Engineer: The target is an MD-2-related lipid-recognition domain-containing protein from the melanogaster group of fruit flies: MEDGKEMYLVLSILIFYSVMETNSLFEFTNINCTSIDINVGEYEYCYLKSINRTYKYVSGKYKLHQTSISSVKLTFMMWKRLNGYKPFLFNVTVDACKFLKNPKSSPVIKYIYESFTTYSNMNHSCPFSGDVIIDKLPVGFLNHRATEILPIPEGSYLIEFHFSSLNSSFARTQVFFTIS

The starting design is a 73-residue minibinder: MTKKEQILAKTKELAEKYKDDKELLKHILFAGIIFKMKAEQLENNPDGSVEIDPDLTSLEGLDKLVEAFKKDL

Modelled complex:
């Protein structure tokens, strides 16, 4: 127990040191949204907006055409651009509705969820019966999370959110970003 | 030691070994934290509602990943 506590303290120091030393910067570079099954729903909009060099945001709206979905599997996949895009650490599939009932049980998913939930209407348990909205998620908020809370190494990345129900894909969001 | 504690101890070992290579060190620390979080997630969800490749939560998997970083970075 004492050794585990000491290890957490050491990691906290290293994370703090990395933030002070690197001065890393998160930037959105692209977003791509695909409505795979339009009977389930479709993206009304999905874009990256650049106001100036330091203020960019992403916004998206997914219109659900059904009254509700009985279950949703969410797959998080992340790639790092090296010699081509290669898988990078995050390959996790989760029952989204079960996660929303108890987010603390799923630390990886919770970390990603907290990266956008403040700027969304997704802060509630299933069912979802209306539009799913992320409104002006700013680069500054993600920069804090990506460089102070969980410091991501410098590089170019793609993170993909793939949504399916009963083994049938219906939506995909791809977010491209850099840490420099 | 718990699985997540084993992962953190291994991460510290690897970080000490490669402390002079800052880029590699950053990748080691990040990977170790993610492996620890994924191990915790599996422990908390024994009913199979979370699916993760076991090689992405094992000590051997972390070693293999660091060797890949050494090659690609």
């Amino acid at each position: 127990m004492e050794d585990g506590k000491e290890m957490y303290l050491v990691l906290s120091i290293l994370i703090f040191y990395s933030v002070m030393e690197t001065n890393s910067l998160f930037e959105f570079t692209n977003i791509n949204c695909t409505s795979i099954d339009i009977n389930v729903g479709e993206y009304e909009y999905c874009y990256l907006k650049s106001i100036n060099r330091t203020y960019k945001y992403v916004s998206g709206k997914y219109k659900l055409h059904q009254t509700s979905i009985s279950s949703v599997k969410l797959t998080f996949m992340m790639w790092k651009r090296l010699n081509g895009y290669k898988p990078f650490l995050f390959n996790v599939t989760v029952d989204a509705c079960k996660f929303l009932k108890n987010p603390k049980s799923s630390p990886v998913i919770k970390y990603i969820y907290e990266s956008f939930t403040t700027y969304s209407n997704m802060n509630h348990s299933c069912p979802f019966s209306g539009d799913v909205i992320i409104d002006k998620l700013p680069v500054g908020f993600l920069n804090h999370r990506a460089t102070e809370i969980l410091p991501i190494p410098e590089g170019s990345y793609l993170i993909e959110f793939h949504f399916s129900s009963l083994n049938s894909s219906f939506a995909r969001t791809q977010v491209f970003f850099t840490i420099s | 030691m718990t699985k997540k504690e084993q992962i953190l101890a291994k991460t510290k070992e690897l970080a000490e070994k490669y402390k002079d290579d800052k880029e590699l060190l950053k990748h080691i620390l990040f990977a170790g934290i993610i492996f620890k979080m994924k191990a915790e997630q599996l422990e908390n969800n024994p009913d199979g509602s979370v699916e993760i490749d076991p090689d992405l939560t094992s000590l051997e998997g972390l070693d293999k990943l660091v060797e890949a970083f050494k090659k690609d970075l």

How does it sit?

Analyst: Its second helix lies across target Phe88, Leu89 and Phe90, the Leu150–Pro153 loop, and Ser105–Ile109. A short binder strand pairs with the target around Thr93, and the third helix reaches target Phe88 and Leu89. All structures and effects of substitutions here are computed predictions, not measurements.

Engineer: Binder Phe30 nestles between target Phe88–Phe90 and Leu150–Pro153, while binder Gln41 hydrogen-bonds to the target backbone at Val108 and Ile109. Is Phe30→Leu + Gln41→Arg favourable for binding?

Analyst: No, it is predicted to be very unfavourable. No reliable binding arrangement emerges. A smaller hydrophobic anchor or a long, positive side chain could be responsible, but their effects aren't separated.

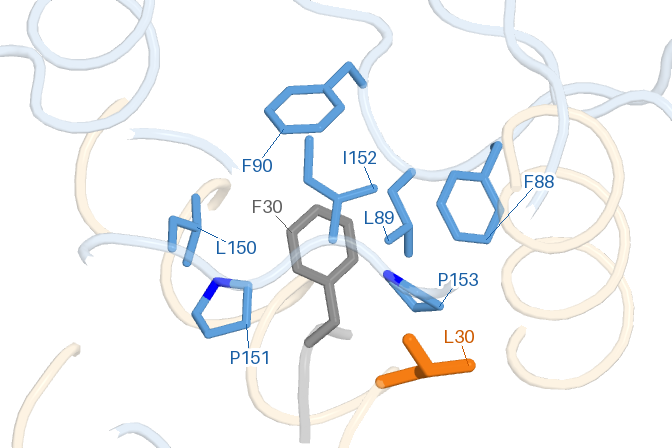
Phe30→Leu overlaid on the earlier pose, with the old side chain gray, the new one orange, and target Phe88–Phe90 and Leu150–Pro153 blue. These views use one predicted model apiece and draw its polar contacts as dashes; only those that persist from model to model count as bonds in the text.

Engineer: Binder Ala31, in the second helix, touches target Leu89. Is Ala31→Pro bad news?

Analyst: Yes, very bad news for predicted binding. The candidate cannot be placed with confidence, probably because proline lacks a backbone hydrogen-bond donor and disrupts the main interface helix.

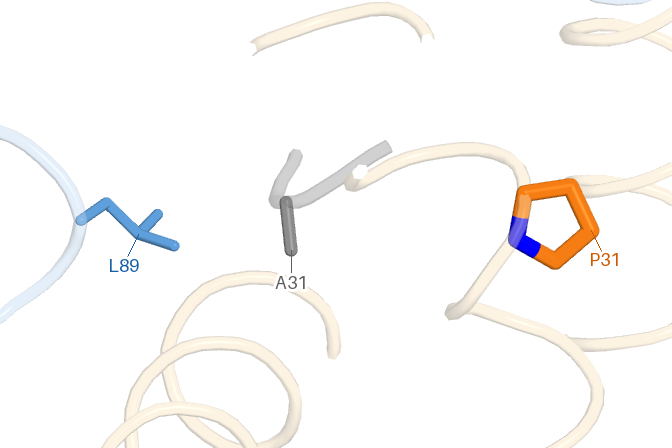
Ala31→Pro overlaid on the earlier pose beside target Leu89.

Engineer: Binder Phe35 also rests on target Leu89, while binder Lys36 has no consistent partner. Is Phe35→Met + Lys36→Tyr likely to strengthen binding?

Analyst: No, it is predicted to weaken it. Tyr36 reaches target Glu6 and Met7, but Met35 loses Leu89. The new contacts may not repay the lost aromatic packing.

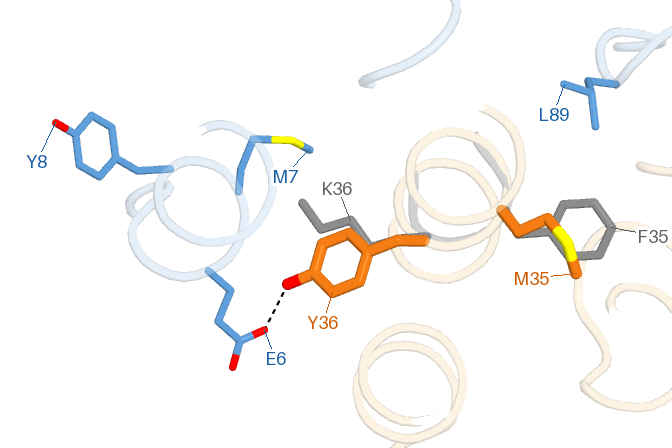
Phe35→Met + Lys36→Tyr with target Glu6, Met7 and Leu89.

Engineer: Binder Glu40 touches target Pro107, and Val50 on the binder strand skims target Val92. Does Glu40→Gln + Val50→Ile improve recognition?

Analyst: No, predicted recognition worsens. Gln40 keeps its contact and Ile50 presses against Val92, but the binder shifts, losing some packing by its Phe30 and Phe35. Extra bulk on the strand may displace the helix.

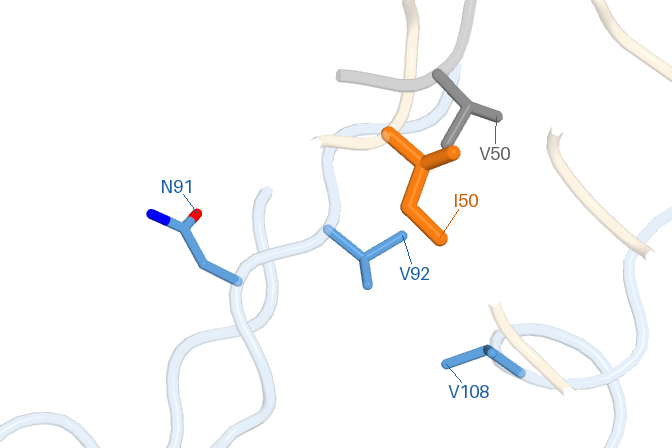
Val50→Ile near target Asn91, Val92 and Val108, with the old binder overlaid on the new pose.

Engineer: In the binder's third helix, Phe69 touches target Phe88, and Asp72 forms a salt bridge with target Lys86. Is Phe69→Leu + Asp72→Asn favourable?

Analyst: It is predicted to be neutral, so the starting design remains the running best. Leu69 still reaches Phe88, and Asn72 loses the salt bridge, which suggests that bridge is dispensable.

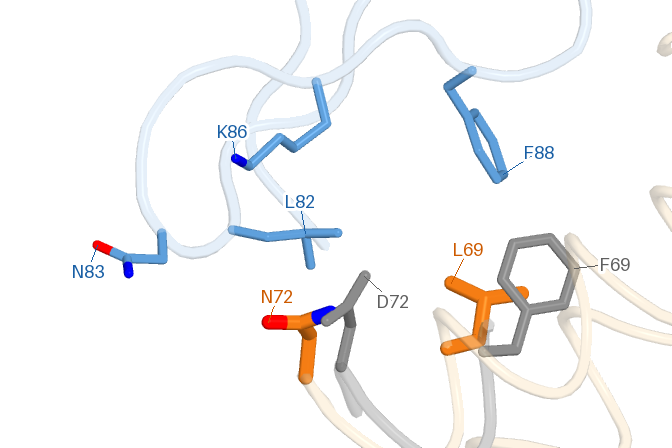
Phe69→Leu + Asp72→Asn with target Leu82, Lys86 and Phe88.

Engineer: Binder Leu8 has no lasting target contact, while binder His27 hydrogen-bonds to target Lys80 and touches Phe88 and Pro153. Is Leu8→Ser + His27→Ile bad news?

Analyst: Yes, predicted binding suffers. Ile27 keeps only Pro153, and the binder shifts. Isoleucine cannot replace histidine's hydrogen bond, though serine might also destabilise the first helix.

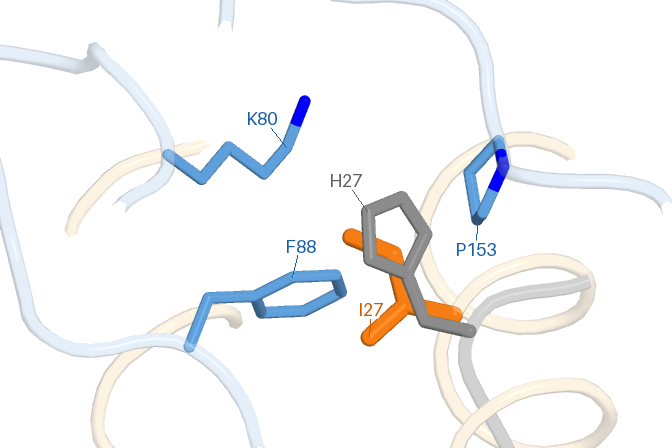
His27→Ile with target Lys80, Phe88 and Pro153.

Engineer: Is Leu8→Tyr + Leu65→Ser likely to strengthen binding? Of these, only third-helix Leu65 has a regular partner, target Leu89.

Analyst: No, binding is predicted to be far weaker. Tyr8 only grazes target Leu9, Ser65 scarcely reaches Leu89, and binder His27 loses its hydrogen bond. A small polar residue probably suits this hydrophobic patch poorly, though tyrosine may contribute.

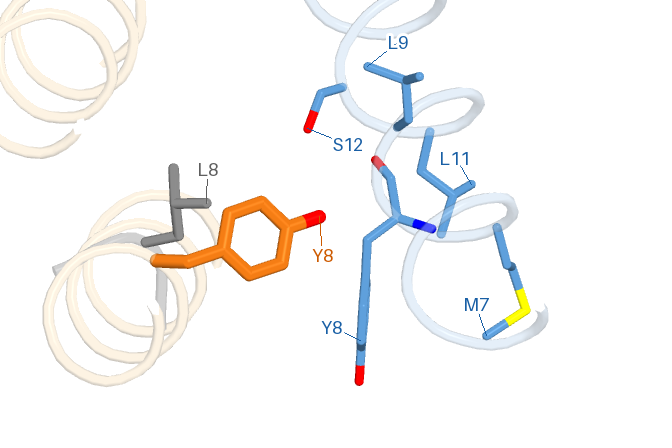
Leu8→Tyr with target Met7, Tyr8 and Leu9.

Engineer: Binder Lys4 has no consistent partner, and the binder's last residue, Leu73, brushes target Lys80 and Leu82. Does Lys4→Val + Leu73→Phe improve recognition?

Analyst: No, modelled recognition worsens. Val4 meets target Glu6, Phe73 only brushes Lys80, and binder Glu40 loses target Pro107. These small changes offer no clear explanation.

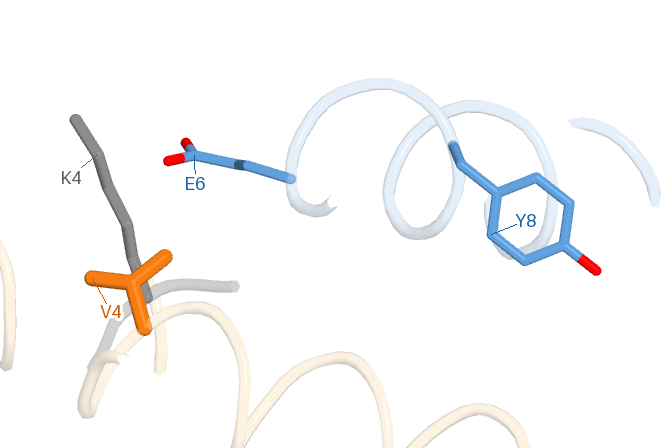
Lys4→Val with target Glu6 and Tyr8.

Engineer: Binder Leu29, in the second helix, lacks a stable contact, while binder Phe69 sits against target Phe88. Is Leu29→Ala + Phe69→Trp favourable?

Analyst: Yes, it is predicted to be favourable, and this candidate becomes the running best. Trp69 covers both target Phe88 and Leu89, while Ala29 grazes target Val10 and Leu14. The larger ring plausibly helps, but neither substitution is tested alone.

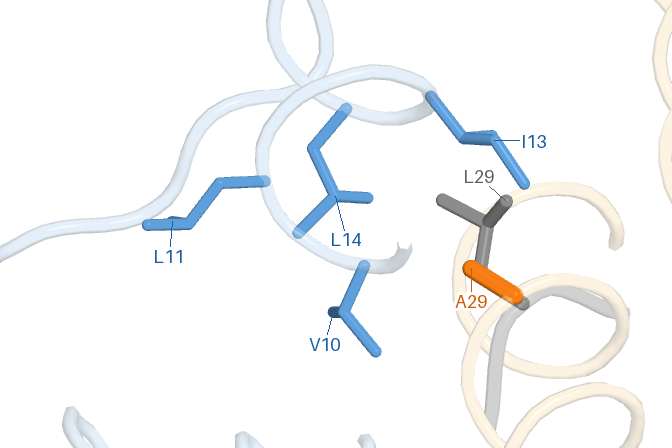
Leu29→Ala with target Val10 and Leu14.

Engineer: Binder Ala31 and Ile33 touch target Leu89 and Leu150, respectively. Is Ala31→Ile + Ile33→Glu bad news?

Analyst: Yes, predicted binding falls sharply. Glu33 still meets Leu150, but Ile31 only skims target Phe88 and Leu89, and binder Phe30 loses part of its packing. Crowding at 31 or charge beside a hydrophobic residue could explain it.

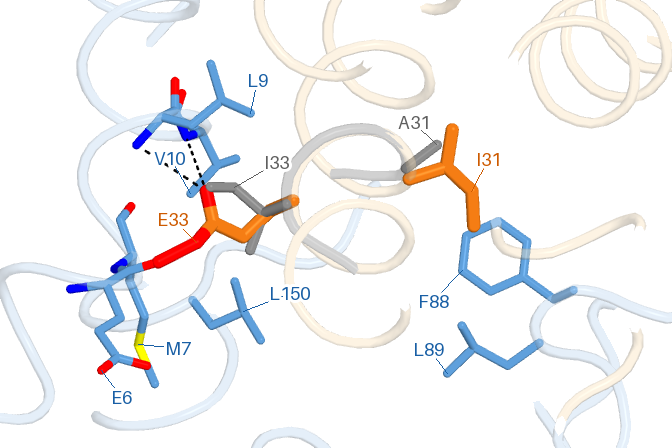
Ala31→Ile + Ile33→Glu with target Phe88, Leu89 and Leu150.

Engineer: Binder Lys4 remains unengaged, and binder Gln41 bonds to the backbone of target Val108 and Ile109. Is Lys4→Glu + Gln41→Glu likely to strengthen binding?

Analyst: Yes, that is the prediction, and both join the running best. Glu4 has no steady partner. Glu41 loses the Ile109 bond but keeps the one to Val108 and packs against that residue. Binder Asp53 and Leu56 gain contacts too. A carboxylate may suit the start of this target helix, though Glu4 could act indirectly.

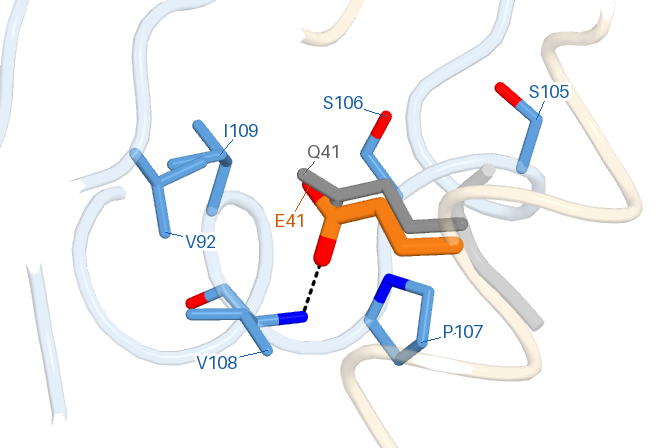
Gln41→Glu with target Ser105–Ile109.

Engineer: Binder Phe30 bridges target Phe88, Leu89 and Leu150–Pro153, while binder Glu41 lies against target Ser106–Val108. Does Phe30→Leu + Glu41→Ala improve recognition?

Analyst: No, predicted recognition is about the same, and neither is kept. Leu30 retains much of the packing, Ala41 touches only Ser106, and binder Glu51 gains a salt bridge to target Lys73, perhaps compensating. This casts suspicion on arginine in the earlier Phe30→Leu pairing, although the background differs.

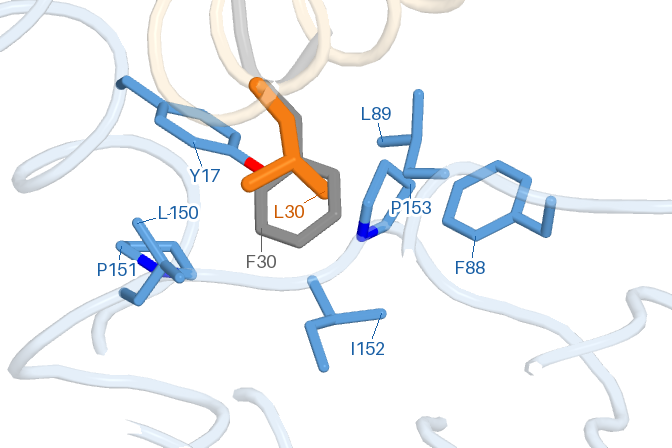
Phe30→Leu with target Phe88, Leu89 and Leu150–Pro153.

Engineer: Binder Ala29 now brushes target Ile15 and Val19. Is Ala29→Met favourable?

Analyst: It is predicted to be neither favourable nor harmful, so alanine stays. Methionine reaches target Ile13, Phe16 and Tyr17, suggesting that extra packing on this N-terminal stretch adds little.

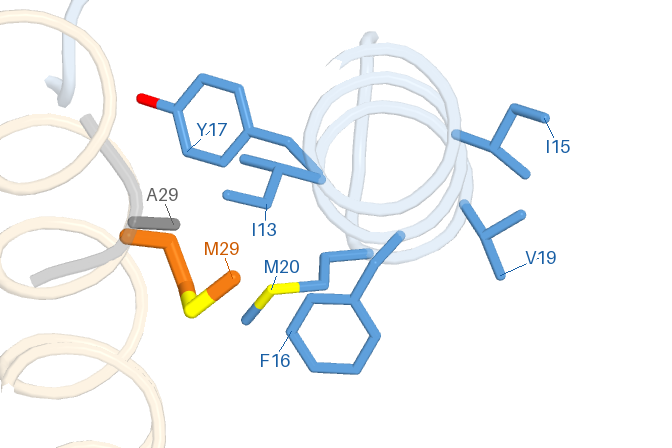
Ala29→Met with target Ile13, Phe16 and Tyr17.

Engineer: Binder Ala31 now only grazes target Leu89, and binder Glu41 bonds to target Val108. Is Ala31→Ser + Glu41→Gln bad news?

Analyst: Yes, it is bad news for predicted binding. Ser31 touches Leu89 and Gln41 regains target Ile109, but binder Leu65 loses Leu89. Serine may be too polar here, or the lost charge may matter, although alanine at 41 is tolerated in another pairing.

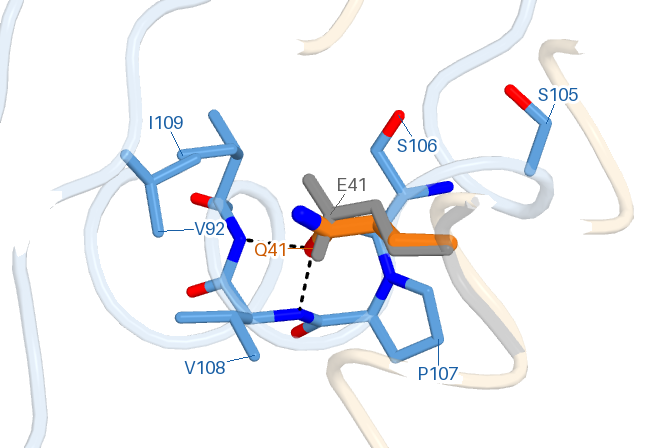
Glu41→Gln with target Ser105–Ile109.

Engineer: Ala15, in the binder's first helix, scarcely reaches target Ile15. Is Ala15→Leu likely to strengthen binding?

Analyst: No, the prediction is neutral, and it isn't kept. Leucine finds no lasting partner, so its extra bulk probably goes unused.

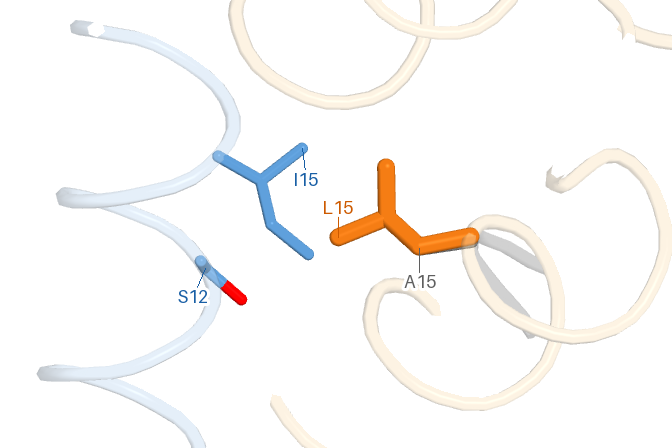
Ala15→Leu with target Ser12 and Ile15.

Engineer: Binder Lys38, in the second helix, hydrogen-bonds to the backbone of target Leu89. Does Lys38→His improve recognition?

Analyst: Yes, predicted recognition improves, making this the running best. His38 keeps the bond and adds contact with target Phe90. Its ring seems to suit a spot where a polar backbone group adjoins an aromatic side chain.

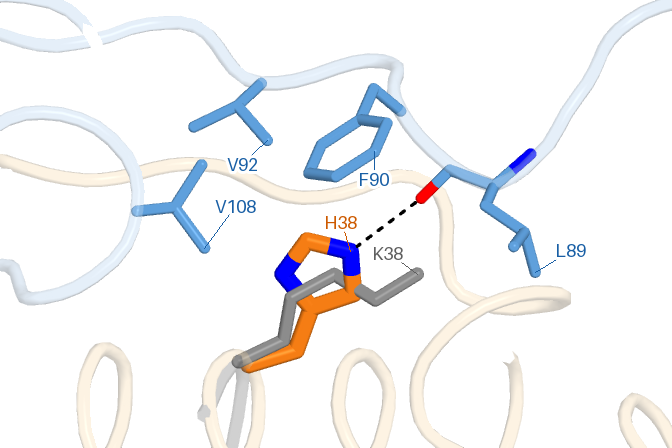
Lys38→His with target Leu89, Phe90, Val92 and Val108.

Engineer: Binder His38 holds those contacts, and Leu56 in a binder loop lies against target Leu89–Asn91. Is His38→Leu + Leu56→Pro favourable?

Analyst: No, it is predicted to be unfavourable. Leu38 touches target Val108 but cannot make the hydrogen bond, and Pro56 disengages. Either loss could loosen the hold on this part of the target.

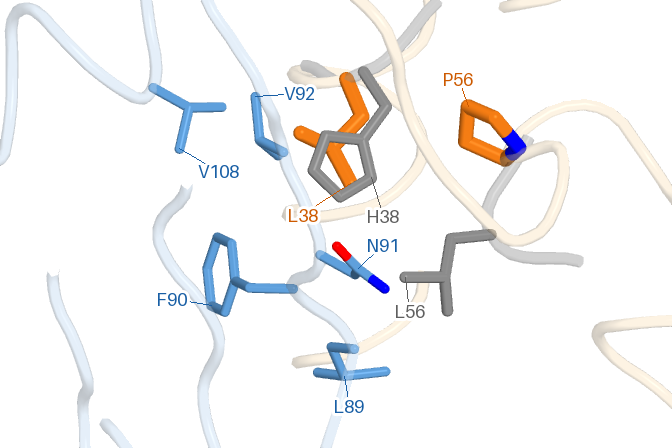
His38→Leu + Leu56→Pro with target Leu89–Val92 and Val108.

Engineer: Binder Lys26 touches target Val19, and binder Glu41 hydrogen-bonds to target Ser106 and Val108. Is Lys26→Arg + Glu41→Asp bad news?

Analyst: No, it is predicted to be neither good nor bad, and the running best stands. Arg26 bonds to the backbone of target Ser18, while the shorter Asp41 keeps the Ser106 bond but loses the other. Gain and loss may cancel.

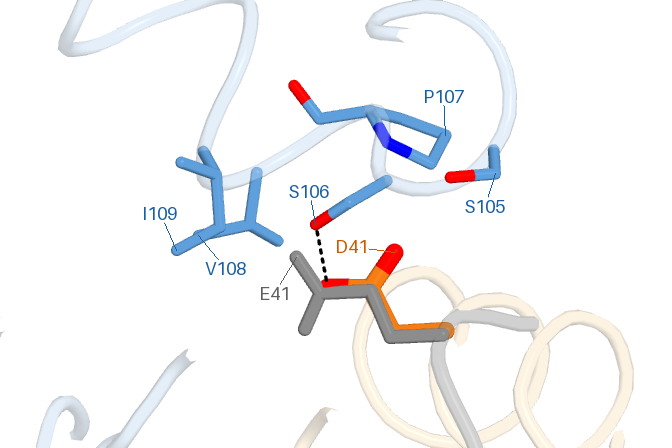
Glu41→Asp with target Ser105–Ile109.

Engineer: Which design is best overall?

Analyst: The one carrying Lys4→Glu + Leu29→Ala + Lys38→His + Gln41→Glu + Phe69→Trp. It is predicted to bind far better than the start, with a confidently modelled interface: MTKEEQILAKTKELAEKYKDDKELLKHIAFAGIIFKMHAEELENNPDGSVEIDPDLTSLEGLDKLVEAWKKDL

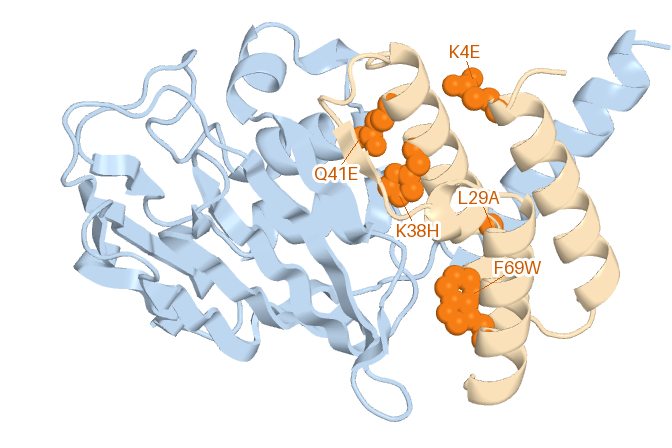
The final complex, with the target pale blue, the binder pale orange and the substituted side chains as orange spheres.

Engineer: What does this target want from a binder?

Analyst: The predictions favour hydrophobic cover over target Phe88–Phe90 from binder Phe30, Ile34, Phe35, Leu56, Leu65 and Trp69, with Phe30 also reaching the target's Leu150 loop. They favour histidine at binder positions 27 and 38, combining packing with a hydrogen bond. His38 is the only gain isolated to one substitution. Glutamate fits at 41, with aspartate or alanine tolerated in pairs, and binder Ser49, Glu51 and Asp53 pair backbones with the target strand.

They also favour keeping alanine at 31 and avoiding proline there. Less certainly, because the substitutions come in pairs, they argue against charge at 33, arginine at 41, proline at 56 and serine at 65. Extra contacts with the target's N-terminal stretch appear to be no substitute for packing around its Leu89.